The starting design was a nanobody (VHH) against dUTPase, modelled with its CDR2 lying along a strand of the target and its CDR3 resting on the neighbouring helices. All structures and binding changes here are a computational model's predictions, and none was observed in an experiment.

Target sequence: MDLSKLFEMQRELDERIVREKGLDGQNLLPNKVLALQVELAELANEWQGFKHWKTNRQPKEGMLEEYVDCLHFILSIGLSGNIGTIEWEQIEPYKAKSTIQQFIGLFEYTSRLLEDITVYVDIWSSFIGLGEMLEFTWDEVEAAYMRKNAVNHHRQESGY

Starting nanobody: EVQLVESGGGLVQPGGSLTLSCAASGSIQEYARMAWYRQAPGKKRELVAEIFNKFAKLYMDSVKGRFTISRDNAKNSVYLQMNSLRAEDTAVYYCAARKFPDWFHYKTHWGQGTLVTVSS

Structure prediction before any mutation:
């Protein structure tokens, strides 16, 4: 797993957005934390395993896309000036006893990030663990990220 | 419950070096997160560096390139190598340990602190 390439790609997109939307000097970390929580909720909605009231609780087709949307904001959060500098050697996946507990744990960590930046590494460990529990390979996640990054650049060009 | 004792603080001139040690009363293997914090007079306690398991290290920008955190699980110890010290590094330095958090169990174990004074 080589995060440096993904961080570089994310930095290029983030800097473009800041420049083109006139956001220089703004602290966007709270925005990114909330956005990550929204994408985690959308990923859970695609997973469906918590929906005990439904007959069909099978994962939907959009699960990988929502996982990649989470990855986008996790990378973007790490590029904010408030996180400090992290020397990565290896991310060790963390897995709770169940996928429900894994999601709840990620909401806990993201809720604490603005007051305790050290949980950023816990977010990575738990997010990689979640991907393994959802049966994603890193190769397919990386490929999907690269496709989504290109789409995000195109959206900036169109002004939509 | 682990007890943490810091040592290695003292008076040093600007540009000098110190190594801080944090000795634990028992195994630190289950404490995935070990950290150094510091508190200068009249300031809030702030994170300096944290080591996650043995594979990730986080440094605040004020110490990046000058300080190095490490841990030795066999010796139940955590270290902070401080180089190129500046007057602004003057503070009481605290060792902290946390287990990999379950989603409802945050407890930080703190040492008593060791004073570092950087002065001409």
């Amino acid at each position: 797993m080589d995060l440096s390439k993904l961080f570089e790609m994310q930095r290029e997109l983030d800097e473009r957005i800041v420049r083109e939307k006139g956001l220089d000097g703004q602290n966007l970390l709270p925005n990114k934390v909330l956005a990550l929580q929204v994408e985690l909720a959308e990923l859970a909605n695609e997973w469906q395993g918590f929906k005990h009231w439904k007959t069909n609780r099978q994962p939907k087709e959009g699960m990988l896309e929502e996982y990649v949307d989470c990855l986008h904001f996790i990378l973007s959060i790490g590029l904010s000036g408030n996180i400090g500098t992290i020397e990565w050697e290896q991310i060790e996946p963390y897995k709770a006893k169940s996928t429900i507990q894994q999601f709840i744990g990620l909401f806990e960590y993201t809720s604490r990030l603005l007051e305790d930046i050290t949980v950023y590494v816990d977010i990575w460990s738990s997010f990689i663990g979640l991907g393994e529990m959802l049966e994603f390979t890193w190769d397919e996640v990386e490929a999907a990220y690269m496709r989504k990054n290109a789409v995000n650049h195109h959206r900036q060009e169109s002004g939509y | 419950e682990v007890q943490l004792v810091e040592s290695g603080g003292g008076l040093v001139q600007p540009g000098g070096s110190l190594t801080l040690s944090c000795a634990a009363s028992g195994s630190i293997q289950e404490y995935a997160r070990m950290a150094w914090y510091r508190q200068a007079p009249g300031k809030k306690r702030e994170l300096v560096a944290e080591i996650f398991n043995k594979f990730a290290k986080l440094y605040m920008d004020s110490v990046k390139g000058r300080f190095t955190i490490s841990r030795d699980n066999a010796k139940n110890s955590v270290y902070l190598q401080m180089n190129s010290l500046r007057a602004e590094d003057t503070a009481v330095y605290y060792c902290a340990a946390r287990k990999f958090p379950d989603w409802f169990h945050y407890k930080t174990h703190w040492g008593q602190g060791t004073l570092v004074t950087v002065s001409s």

Residues are numbered sequentially along each chain, not by an antibody scheme. In CDR2, the backbone of F55, K57 and Y59 hydrogen-bonded to the backbone of target T85, E87, E89 and Q90, much like an extra strand in a sheet. Binder F52, A56 and L58 lay against target V121, W88 and I86, respectively. Target T118 was surrounded by binder R33, L47, E50 and R98, and the two arginines formed salt bridges, R33 with target D122 and R98 with target D116. The rest of CDR3 covered a patch that included target Y94, Y109 and R112. Each candidate was built on the best design so far, which I'll call the template.

The first candidate carried F52E/F55I and, compared with the template, showed a predicted loss of affinity. Both positions are in CDR2, where F52 had touched target V121 and F55 had leaned on target Q90 while taking part in the backbone pairing. The model could not place the variant reliably, so its new contacts are unknown. Removing two aromatic rings plausibly cost packing, but the blame can't be divided between the changes.

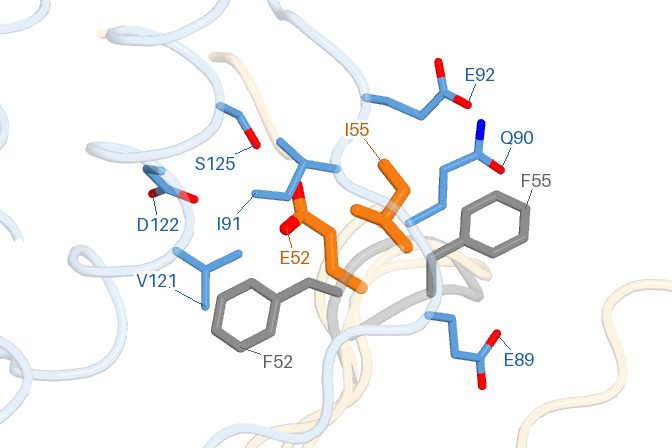
F52E/F55I near target E89, Q90 and V121, with old side chains in gray, new ones in orange and target residues in blue. Only one of the repeated predictions is pictured each time, with dashes for its possible hydrogen bonds; the description keeps to bonds found in a majority of the models.

The W103Y/Y106F variant's predicted affinity decreased. In the template's CDR3, W103 had rested on target Q101, and Y106 on target Y109 and R112. The changes kept both positions aromatic, shrinking one ring system and removing a hydroxyl from the other. No trustworthy binding geometry emerged to show which of these mattered.

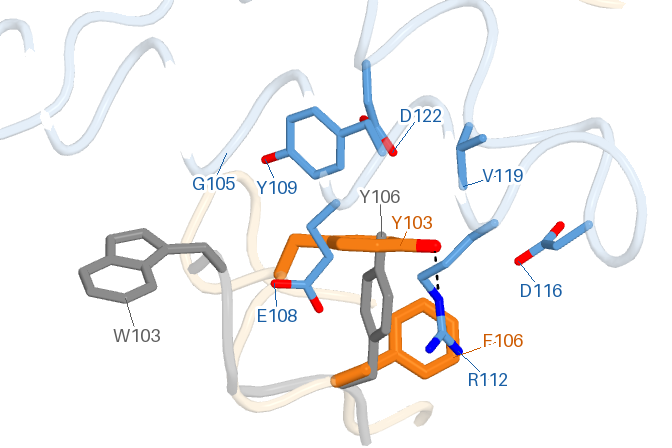
W103Y/Y106F beside target G105, E108, Y109 and R112.

With F52I/Y106E, affinity was expected to fall. Isoleucine kept binder position 52 hydrophobic, but offered target V121 a branched side chain in place of a flat ring. Glutamate at binder 106 might look like a partner for target R112, yet it gave up the ring that had covered both R112 and Y109. Lost packing is a reasonable guess, though the complex was too uncertain to confirm it.

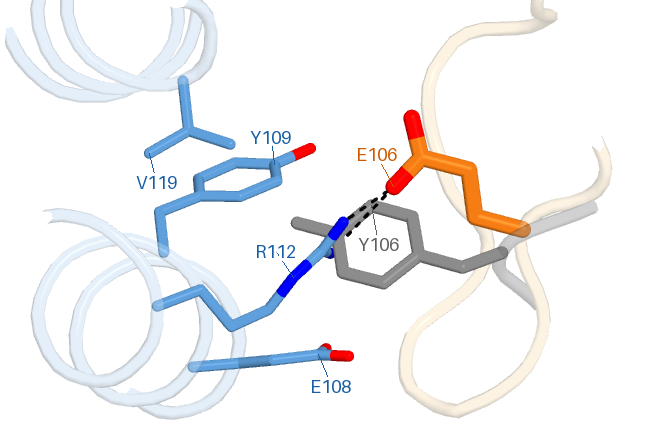
The Y106E change with target E108, Y109, R112 and V119.

For K54R/L58V, the computed verdict was an impaired binder. In CDR2, K54 had only grazed target E89, and arginine preserved its charge. Binder L58 had sat against target I86, which the shorter valine may have struggled to reach. That remains an inference, since the changes came together and the variant had no dependable pose.

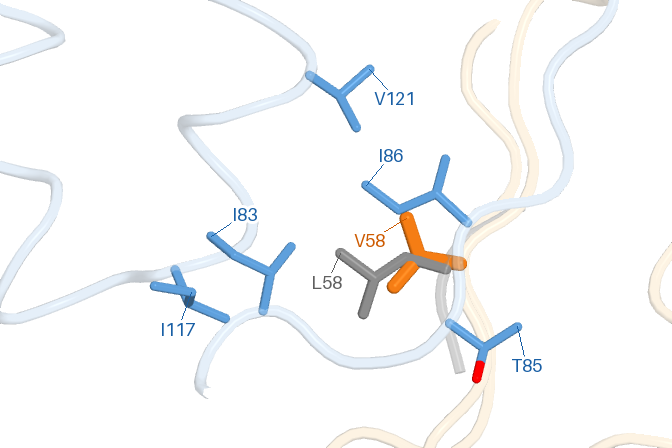
The L58V change among target I83, I86, I117 and V121.

In the presence of F52E alone, modelled binding appeared diminished. This isolated one half of the first candidate and showed that it was unfavorable by itself. The model again failed to settle on a placement, but the chemistry suggests a cause: a ring lying on the nonpolar target V121 had become a carboxylate, which is costly to shield from water and would be close to the acidic target D122. The starting design remained the template.

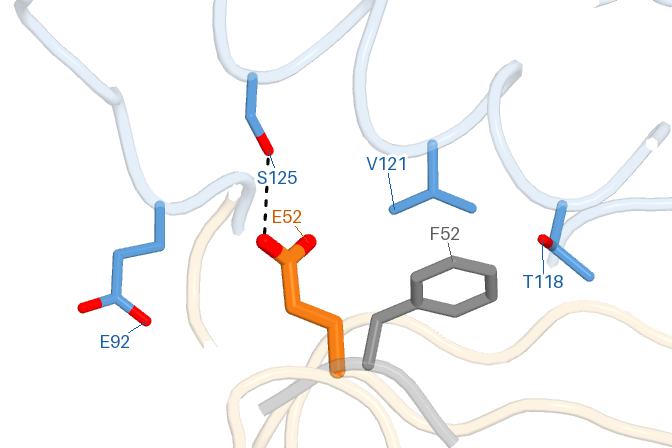
F52E with target E92, T118, V121 and S125.

Relative to the template, the candidate carrying L58M/W103Y showed a gain in predicted affinity. Binder M58 kept the contact with target I86 and also reached target T118, as a longer, more flexible side chain can. Binder Y103 lay against target G105 and Y109, whereas the tryptophan had touched Q101. Elsewhere, binder R33 gained a salt bridge to target D116 but came near the like-charged target R112, binder F52 picked up target D122, and binder P101 and Y106 stopped packing against target Y109.

W103Y had already appeared in a losing pair, which makes it tempting to credit the methionine, but neither change was tested alone. Both were carried forward in the new template.

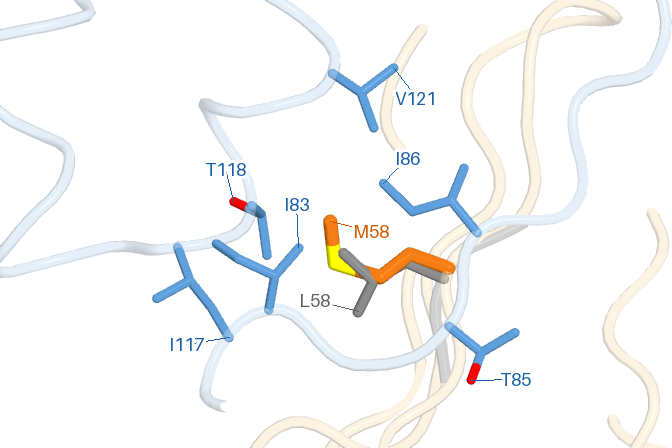
The L58M change with target I86, I117 and T118.

The A56L variant's computed affinity dropped sharply. Binder A56 sat in the middle of the paired CDR2 stretch, its methyl group tucked against target W88 and V121. Such hydrophobic neighbours might seem to invite a leucine, but no convincing bound arrangement was found. The likely reason is space: with the two backbones held close together, a larger side chain could pry them apart.

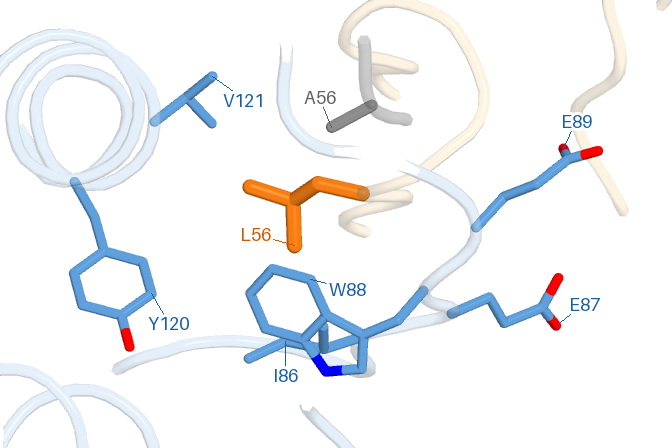
A56L next to target I86, W88, Y120 and V121.

With F104P in CDR3, affinity was predicted to rise. Binder F104 had made a hydrogen bond through its backbone to target E108, while the proline had no persistent contact with the target. Binder F52 also lost its packing against target D122. These contacts don't explain the gain. Proline restricts the backbone and may have favored a useful loop shape, but that is conjecture. F104P joined the template.

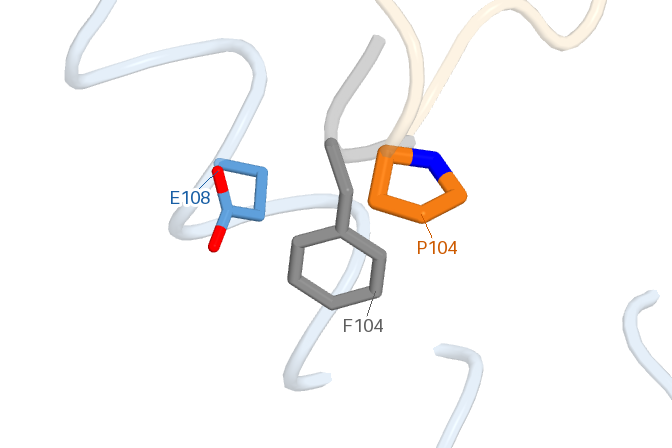
F104P and target E108.

A56L was then tried on this updated template, and the predicted verdict was a severely impaired binder. The alanine had still been nestled against target W88 and V121, and the leucine variant once more could not be placed with confidence. Altering CDR3 had apparently done nothing to make room under CDR2.

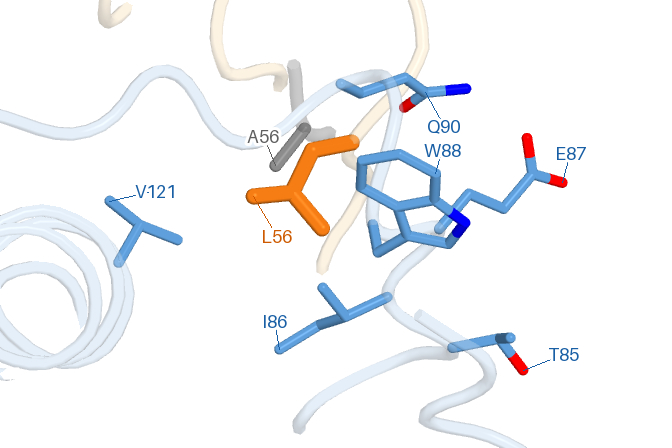
A56L with target E87, W88, Q90 and V121.

With F55G present, binding appeared greatly diminished in the model. In the template, binder F55 had packed against target E92 and V121 and made a backbone hydrogen bond with target E89. Glycine held no lasting contact at all. The binder also lost packing between A56 and target W88, L47 and target I117, and R33 and target T118, while K54 gained a contact with target E92 and M58 with target V121. Glycine can form the same backbone bonds as phenylalanine, so the missing ring or the added flexibility probably unsettled this end of the pairing.

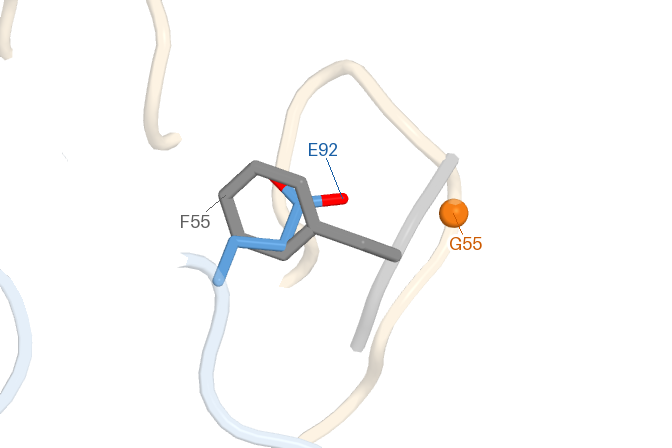
F55G near target E92, with the old binder laid onto the new pose.

Against the template, the candidate carrying F52H/F55G showed a large loss of predicted affinity. Binder F52 had been touching target T118 and V121, so both phenylalanines flanking V121 were replaced at once. There was no reliable structure from which to read new contacts. Since F55G alone had been very damaging, this result said little about the histidine.

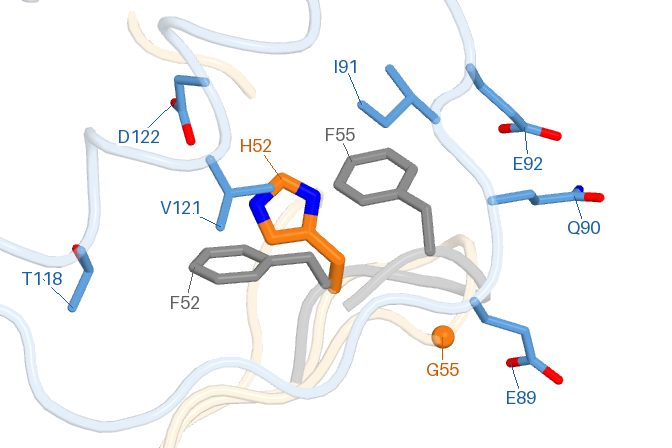
F52H/F55G near target E89, E92, T118 and V121, with the variant laid onto the earlier design's pose.

The F52H/D102G variant's modelled affinity went down. Binder H52 kept the contact with target V121, gave up T118 and added a hydrogen bond to D122. In CDR3, D102 had formed a salt bridge with target R112 and a backbone hydrogen bond to target Y109, although it sat near the like-charged target D122. Glycine merely brushed Y109. Binder R98 was no longer close to target R112, but losing the aspartate's bonds and loosening the loop may have outweighed any relief of repulsion. D102G was not tested separately.

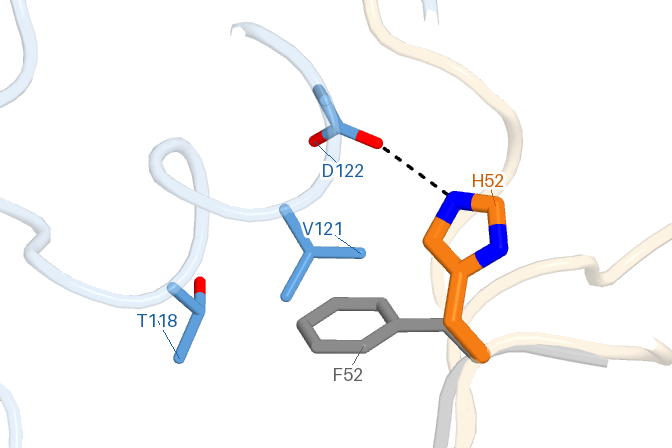
The F52H change with target T118, V121 and D122.

Given R33H/F52H, affinity was expected to increase substantially. In CDR1, R33 had hydrogen-bonded to target T118 and formed a salt bridge with target D122, but its positive charge lay close to target R112. The smaller, mostly neutral H33 packed against T118 and D122 and hydrogen-bonded to D122 without that repulsion. Binder R98 took up a salt bridge with target D122, and binder D102 was no longer close to that acid. Binder H52 retained only the contact with target V121.

A better arrangement of charges around target R112 and D122 is a plausible explanation. Neither histidine was tried alone, however, so the credit belongs to the pair, and both entered the template.

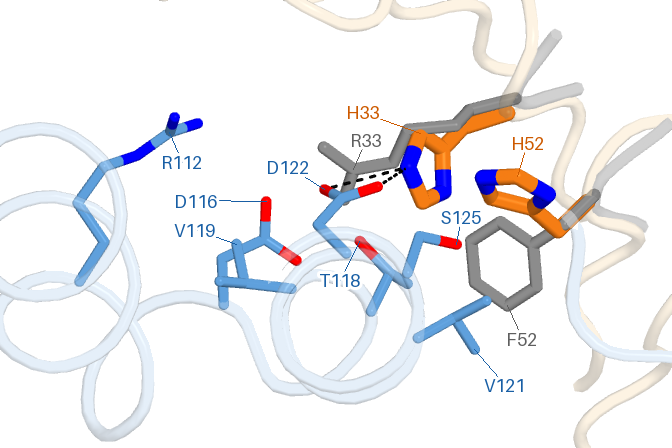
R33H/F52H with target R112, D116, T118, V121 and D122.

For M58F, the model's verdict was a much weaker binder. The template's M58 had fitted against target I86, I117 and T118, linking the strand to the helix. Phenylalanine kept I117 but otherwise lay against target I83 and G84, leaving I86 and T118. A new backbone hydrogen bond from binder D102 to target Y109 did not compensate. Hydrophobicity alone seemed insufficient here, perhaps because a rigid ring could not follow the methionine's path.

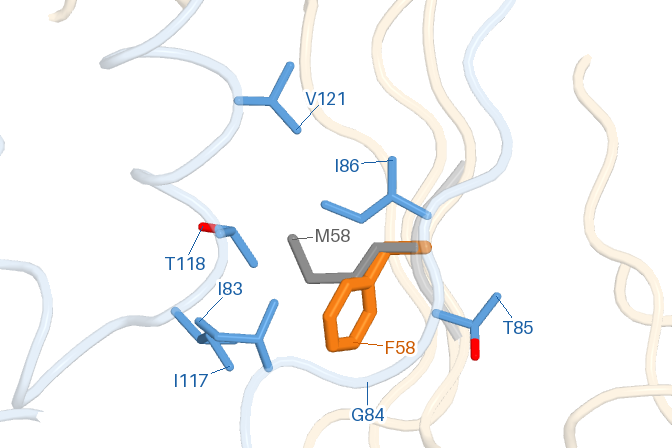
M58F among target I83, G84, I86, I117 and T118.

In the presence of M58H, predicted binding also appeared far weaker. Binder H58 touched target I86 and hydrogen-bonded to the backbone of target I83, but lost I117 and T118. Binder Y59 lost its backbone bond to target T85, and binder H33 let go of target D122, although CDR3 added some packing against target I104 and Y109. A polar ring seemed a poor fit for this largely nonpolar site, and the methionine stayed.

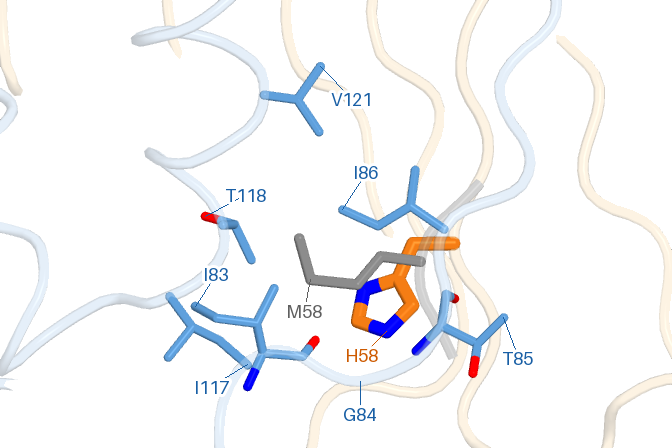
M58H among target I83, T85, I86, I117 and T118.

The best design overall was R33H/F52H/L58M/W103Y/F104P, which had a confidently modelled interface and was predicted to bind far better than the starting nanobody.

Final sequence: EVQLVESGGGLVQPGGSLTLSCAASGSIQEYAHMAWYRQAPGKKRELVAEIHNKFAKMYMDSVKGRFTISRDNAKNSVYLQMNSLRAEDTAVYYCAARKFPDYPHYKTHWGQGTLVTVSS

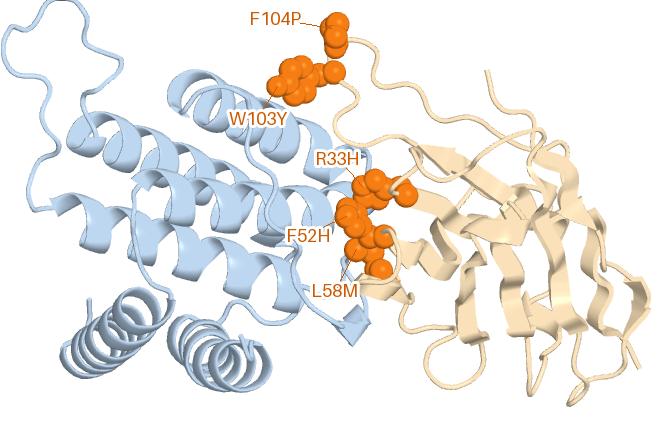
The whole final complex, with the target in pale blue, the binder in pale orange and the side chains that differ from the start as orange spheres.

For this target, the predictions favor a binder whose CDR2 pairs backbone to backbone with target T85 through Q90, using positions 55, 57 and 59. Along that stretch they prefer phenylalanine to glycine at 55, a small alanine at 56 against target W88, and a flexible, hydrophobic methionine at 58 that reaches target I86, I117 and T118. Binder L47, E50 and M60 complete the packing around I117 and T118.

On the helices, they favor the histidine pair at binder 33 and 52 over target T118, V121 and D122, with charges placed where they have partners: binder R98 with target D116 and D122, and binder D102 with target R112. In CDR3, the aromatic F100 and Y106 cover target Y94, Y109 and R112, while Y103 and P104 belong to the preferred loop without making steady contacts in the final complex. The clearest things to avoid, by these predictions, are bulk at binder 56, rings at 58, glycine at 55 and glutamate at 52. Shortening 58, removing the aspartate at 102 and replacing Y106 also look unfavorable, though that evidence came only from paired changes.